Substitutions in a minibinder against a Bacillota 8-oxo-dGTP diphosphatase

A cysteine on a strand, with a glutamate beside it, marks the site this minibinder occupies on 8-oxo-dGTP diphosphatase from Bacillota. A second stretch of strand, a helix and a short loop complete the site. All structures and effects on binding described here come from computational prediction, and none is measured.

Target sequence: MIKVVAAVIRRGQKILICRRPEGKNLAGYWEFAGGKVEEGESKRQALVRECREELGITLSVGAEIFRAVHDYPQYSVDISFFDCTICEGQPVAKEHSRIEWVGADELKDYQFCPADGDLIEILSRGQSGI

Starting binder, 79 residues: GEYEAAERRIEELLEAGKYDEAFLLAQKAMIKYGQEKDKEAVKEIREVASRVVEKYVDANGSAPKEYALDEIYEEAMNQ

The binder meets the target with helix 3, the loop after it and the start of helix 4. From helix 3, R46 and S50 engage target E88, while V53 rests on target C87. The loop runs along target L59, S60 and V61, and binder L69 and D70 form backbone hydrogen bonds with C87. Each mutant is built on and compared with the template, the best design so far, which is initially the starting binder.

Mutant 1. K65→M replaces a loop lysine whose backbone hydrogen-bonds to target S60. The substitution is predicted to diminish binding, and the template stays. The mutant has no reliable placement on the target, so its contacts cannot be read. Methionine keeps the backbone groups and much of the length of lysine, so loss of the hydrogen bond is not an obvious explanation.

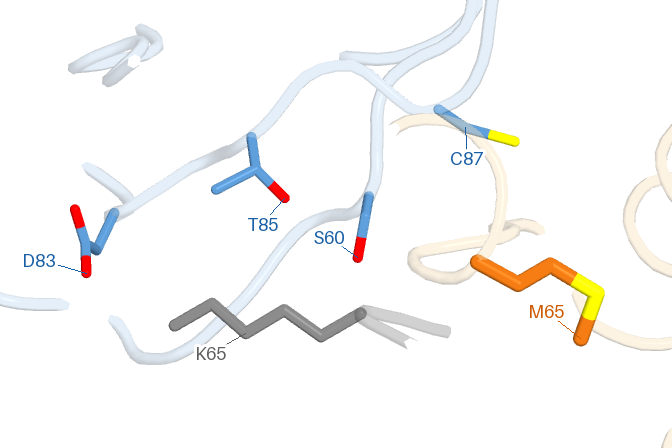
K65→M is overlaid on the template pose near target S60, D83, T85 and C87, with the old side chain gray, the new one orange and target residues blue. Each close-up shows one of several predicted models, with close polar atoms joined by dashes; the discussion ignores those that don't recur across predictions.

Mutant 2. K65→Y puts an aromatic ring at the same position, where the lysine backbone meets target S60. This mutant underperforms in silico and is dropped. Its binding mode is uncertain. A broad, stiff ring may be hard to fit beside the strand, although bulk would not explain the methionine result.

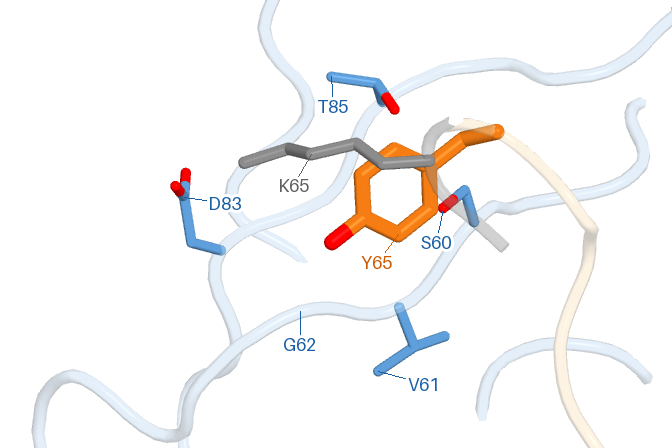
K65→Y is overlaid on the template pose beside target S60, V61, G62, D83 and T85.

Mutant 3. S62→M lengthens a small polar loop residue that lies against target V61. It is expected to hurt, so serine remains. The prediction settles on no clear complex. Methionine could in principle pack well with valine, but the loop may pass too close to the target to accommodate it, or may rely on the serine hydroxyl.

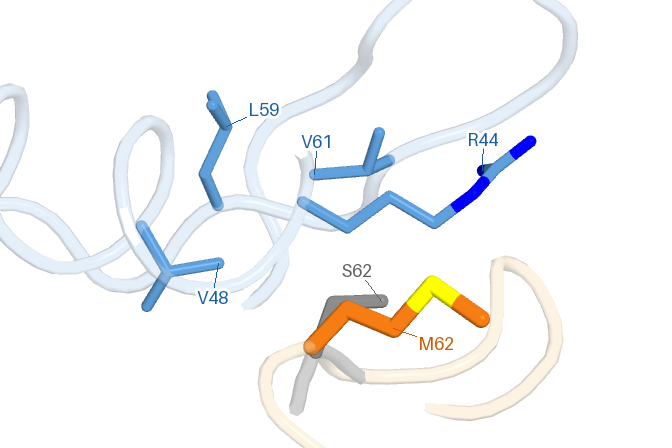
S62→M is shown with target R44, V48, L59 and V61.

Mutant 4. R46→W/L69→Y changes the arginine in helix 3 that forms a salt bridge with target E88, and the leucine in helix 4 that packs against C87 and E88 while pairing with the C87 backbone. Together they are predicted to diminish binding, and neither is kept. No dependable pose emerges. Tryptophan cannot supply the positive charge and tyrosine may crowd the strand, but their effects cannot be separated here.

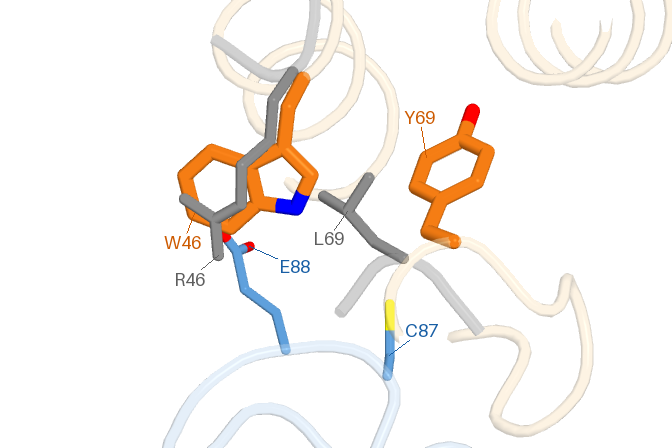
R46→W/L69→Y is overlaid on the template pose at target C87 and E88.

Mutant 5. V48→I slightly enlarges a valine in binder helix 3 that has no consistent contact with the target. Predicted binding is essentially unchanged, and the template keeps its valine. Isoleucine also makes no lasting contact, while elsewhere binder L69 stops packing against target C87. A conservative change off the interface plausibly has little to offer or to disturb.

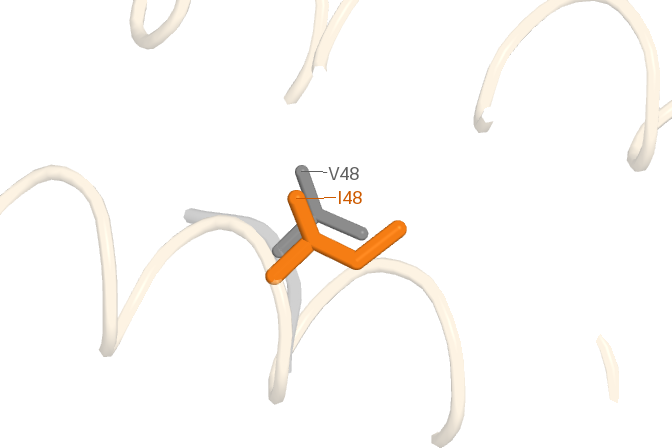
V48→I is shown on the binder, with no target residue near enough to draw.

Mutant 6. V57→N makes a polar residue of a valine in helix 3 that only grazes target V48, R52 and T58. The mutant underperforms the template in silico and is set aside. It cannot be positioned with confidence. The light contacts of valine explain little, though asparagine is a poor helix former and might unsettle the approach to the binding loop.

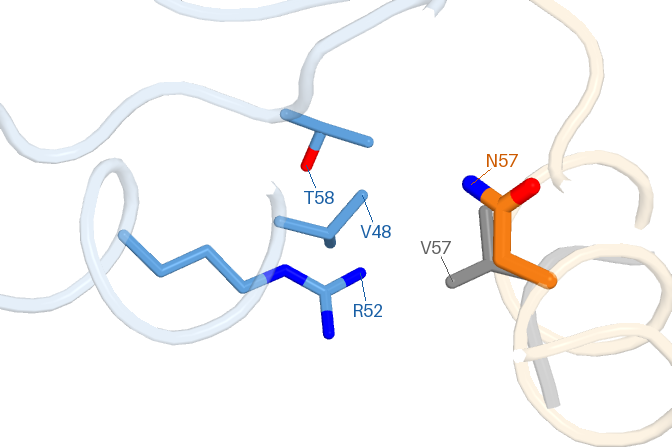
V57→N is overlaid on the template pose near target V48, R52 and T58.

Mutant 7. R46→M swaps the arginine that pairs with target E88 for a long, uncharged side chain. The swap is expected to hurt, and arginine is retained. The resulting complex is poorly defined. With only this position changed, the likely cause is the missing salt bridge, which neither methionine nor the earlier tryptophan can form.

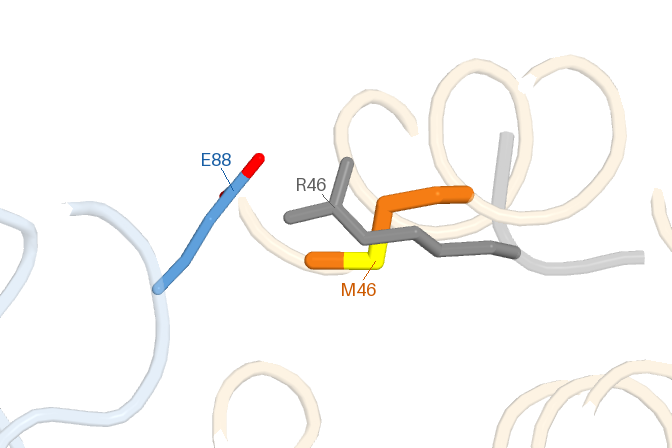
R46→M is shown with target E88.

Mutant 8. D20→Q/A63→S combines a change in helix 2, where the aspartate has no regular target contact, with one in the loop. There the backbone of A63 hydrogen-bonds to target L59 and S60, and the residue packs against S60 and C87. The pair is predicted to diminish binding and is not carried forward. No trustworthy pose is found. A hydroxyl in the snug space around the alanine is the more obvious suspect, but the glutamine may contribute too.

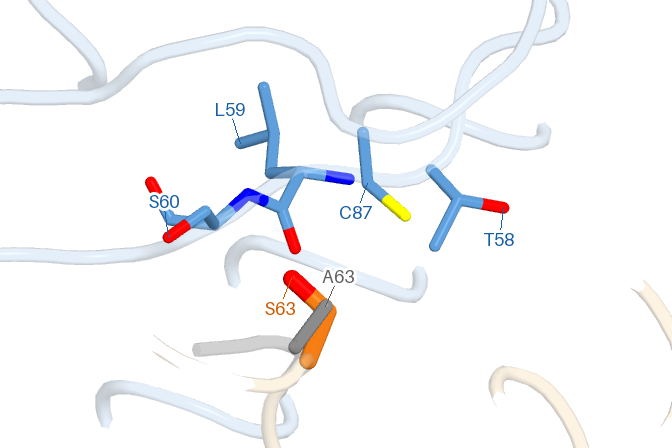
A63→S is overlaid on the template pose among target T58, L59, S60 and C87.

Mutant 9. R46→M/G61→N alters both the partner of target E88 and a loop glycine that brushes target R44, Q45 and V48. In silico it underperforms, leaving the template as it is. Where it would sit is unclear. R46→M is unfavorable by itself, so the result says little about asparagine at position 61.

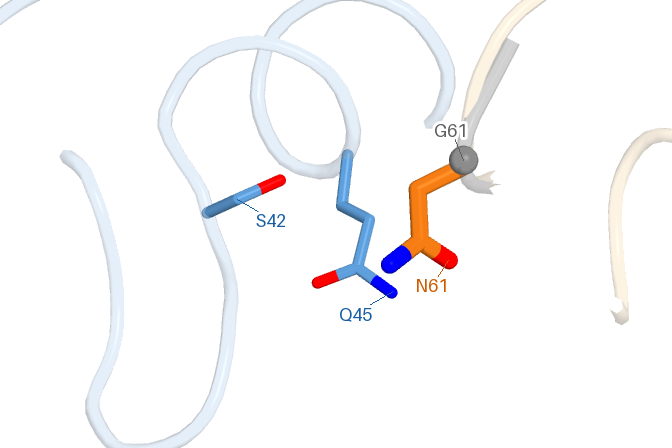
G61→N is overlaid on the template pose near target S42 and Q45.

Mutant 10. L69→A trims the leucine that covers target C87 and E88 and shares a backbone hydrogen bond with C87. Trimming it is expected to hurt, and the leucine stays. The mutant lacks a convincing binding mode. Alanine can make the same backbone bond, which suggests that the leucine side chain matters, either by packing on the target or by holding helix 4 in place.

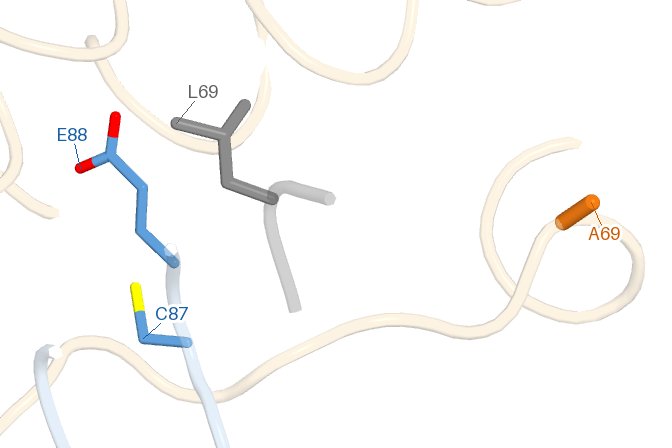
L69→A is overlaid on the template pose at target C87 and E88.

Mutant 11. V53→N/K65→V changes the valine in helix 3 that rests on target C87 and the lysine whose backbone bonds to S60. The combination is predicted to diminish binding, so both are discarded. Its contacts cannot be assigned reliably. Asparagine puts a polar amide where a nonpolar group met the cysteine, and the branched valine may restrict the loop. Either could be responsible.

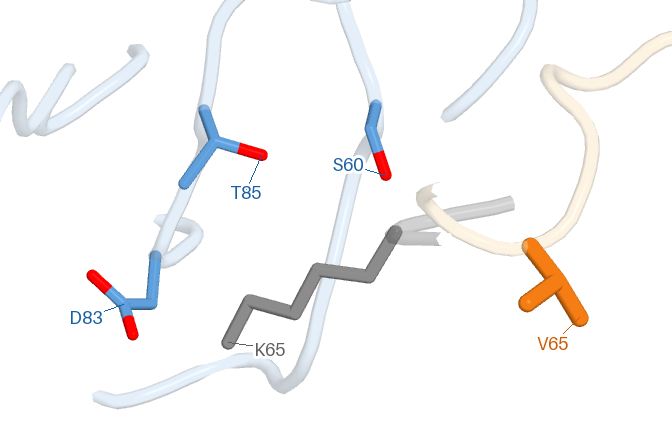
K65→V is overlaid on the template pose near target S60, D83 and T85.

Mutant 12. L69→E introduces an acid where leucine packs against target C87 and E88. This mutant underperforms in silico, and the template is unchanged. It too has no well-supported pose. Repulsion from E88 is plausible, but the alanine and tyrosine mutants suggest a broader preference for an aliphatic side chain of about leucine's size.

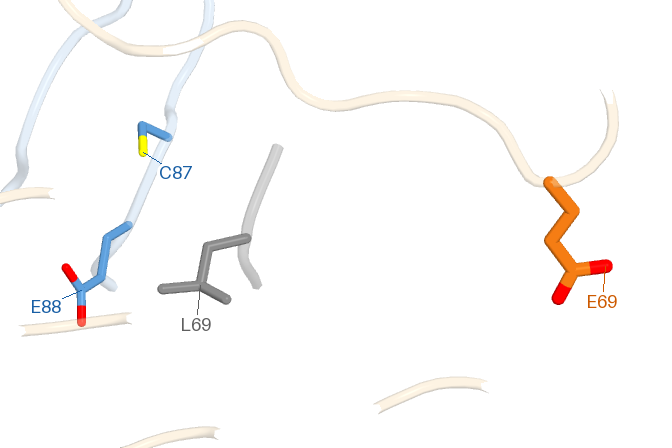
L69→E is overlaid on the template pose beside target C87 and E88.

Mutant 13. R46→M/P64→D replaces the arginine bridging to target E88 and the loop proline whose backbone hydrogen-bonds to S60. The two together are expected to hurt and are not adopted. The docking is again unresolved. Aspartate evidently does not make up for the lost arginine, but its own effect remains unknown.

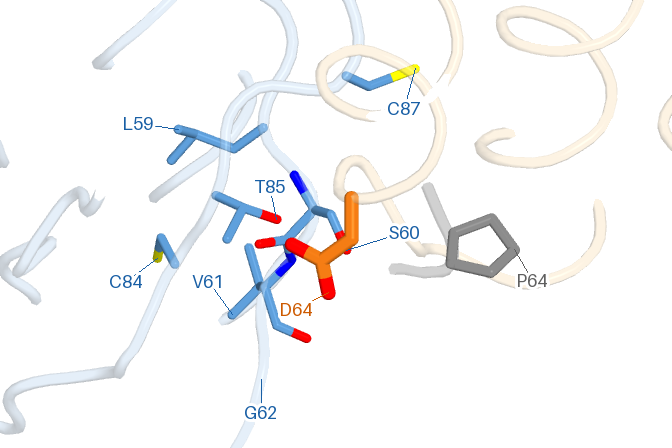
P64→D is overlaid on the template pose near target L59, S60, V61, G62 and C87.

Mutant 14. P64→G changes only the proline whose backbone meets target S60. The substitution is predicted to diminish binding, and proline is kept. No firm arrangement of the two chains results. Proline restricts the backbone while glycine frees it, so the ring probably helps hold the loop in a shape that matches the target strand.

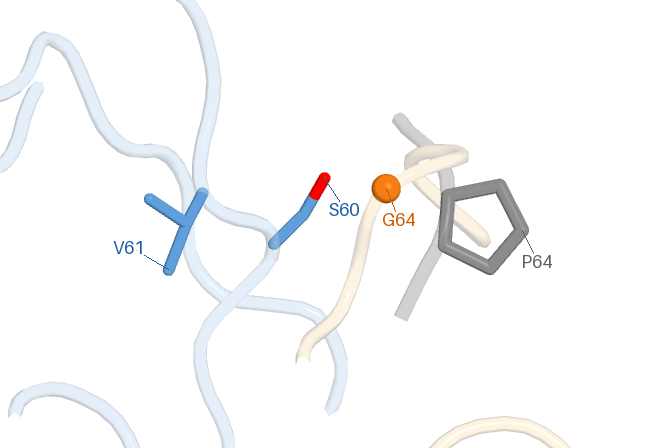
P64→G is overlaid on the template pose next to target S60 and V61.

Mutant 15. D20→E adds a methylene to the aspartate in helix 2, which makes no sustained contact with the target. The mutant outperforms in silico and becomes the template. E20 also stays off the target, but binder S62 gains a hydrogen bond to target R44, and A63 loses its backbone bond to S60. Glutamate suits a helix better than aspartate and may steady the fold, although the contacts give no direct explanation.

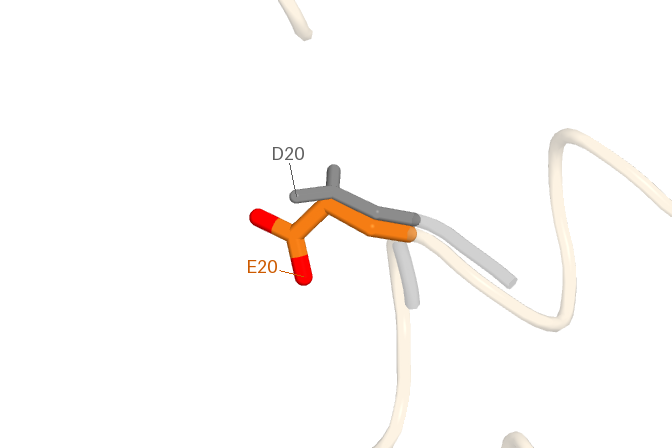
D20→E is shown on the binder, with no target residue within drawing range.

Mutant 16. A68→P, on the template carrying E20, replaces the loop alanine just before helix 4, which lightly touches target I86 and C87. It is predicted to boost binding and is carried forward. Proline touches the same residues just as lightly, so added packing is an unlikely cause. It may instead fix the backbone so that L69 and D70 are ready to pair with C87.

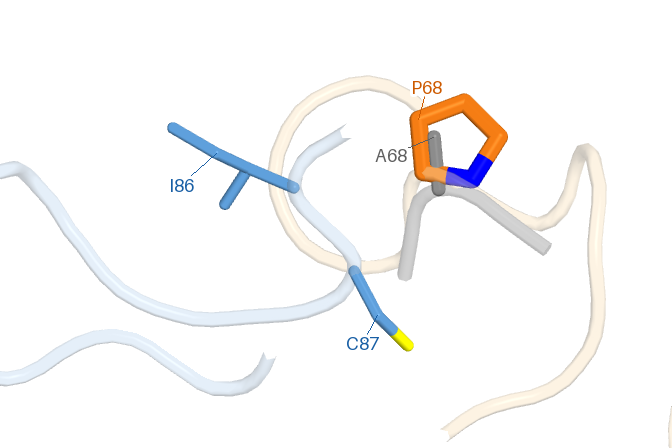
A68→P is shown beside target I86 and C87.

Mutant 17. K65→L/D70→E is built on the template with E20 and P68, in which K65 only skims target S60. D70, in helix 4, hydrogen-bonds to the backbone of target C87 and G89 and lies against E88, close to its like charge. The pair is expected to help, and both enter the template. L65 now packs against S60. E70 keeps the hydrogen bonds and packs against E88 and G89 without the close approach of negative charges, while binder E74 gains a hydrogen bond to target Q90. The longer acid probably carries its charge clear of E88, but the gain cannot be assigned to either substitution alone.

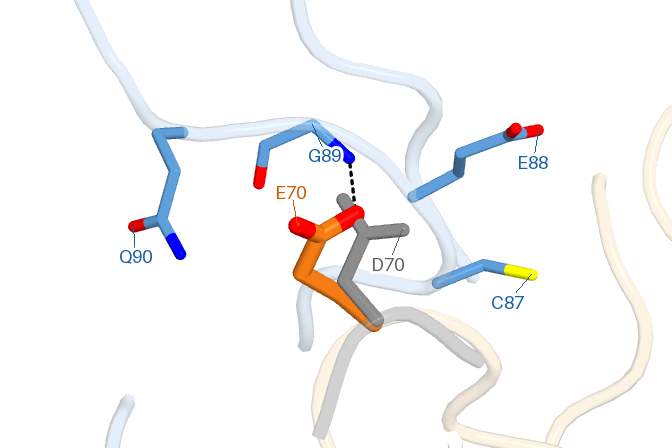
D70→E is shown with target C87, E88, G89 and Q90.

Mutant 18. L65→M/E70→D changes the leucine lying on target S60 and the glutamate that packs against E88 and G89 and bonds to the C87 and G89 backbone. This mutant underperforms by a wide margin in silico, so L65 and E70 remain. M65 contacts target S60 and G62. D70 keeps the hydrogen bonds but loses the packing on G89 and again sits near the charge of E88, and the bond from binder E74 to Q90 disappears. This reversal supports the case for glutamate, though methionine at 65 is also unfavorable in mutant 1 and may share the blame.

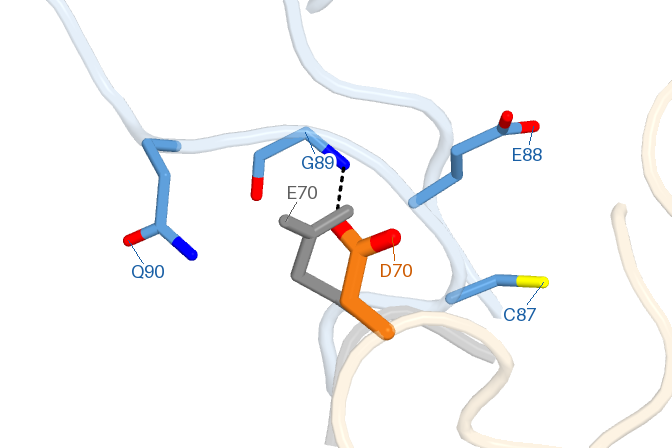
E70→D is shown with target C87, E88, G89 and Q90.

The best design overall is mutant 17, which differs from the start by D20→E/K65→L/A68→P/D70→E. It far outperforms the starting binder in silico, and its interface is predicted with confidence.

Final binder: GEYEAAERRIEELLEAGKYEEAFLLAQKAMIKYGQEKDKEAVKEIREVASRVVEKYVDANGSAPLEYPLEEIYEEAMNQ

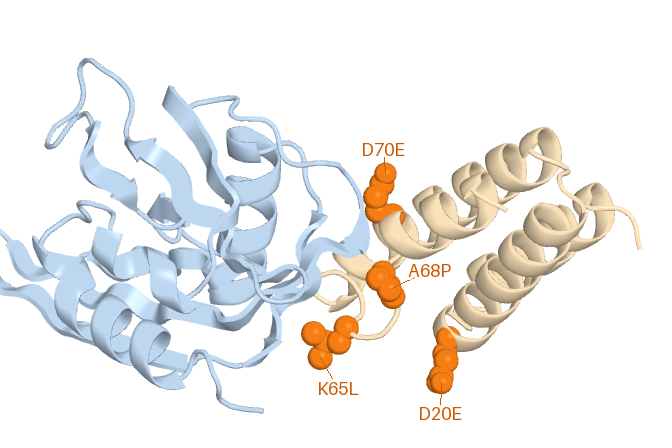
The final complex is shown with the target pale blue, the binder pale orange and the side chains that differ from the start as orange spheres.

Against this target, the predictions favor backbone hydrogen bonds to both stretches of strand, supported by closely fitting side chains. Target C87 pairs with the backbone of binder residues 69 and 70 and is covered by V53, A63 and L69, with leucine preferred at 69 over a small or acidic residue. Target E88 calls for a positive partner, R46, and also takes a hydrogen bond from S50. At nearby position 70, glutamate is favored over aspartate, at least in combination with L65. At the margins of the final model, binder E54 forms a salt bridge with target R52 and E74 bonds to Q90, though neither position is tested by substitution.

Along target L59 to V61, the predictions favor a compact, constrained loop, with serine at 62, alanine at 63, prolines at 64 and 68, and leucine at 65 alongside E70. Away from the interface, they prefer glutamate to aspartate at 20. They argue against removing the charge at 46, bringing an acid close to target E88, loosening the loop with glycine at 64, and placing asparagine at 57, methionine at 62, or methionine or tyrosine at 65.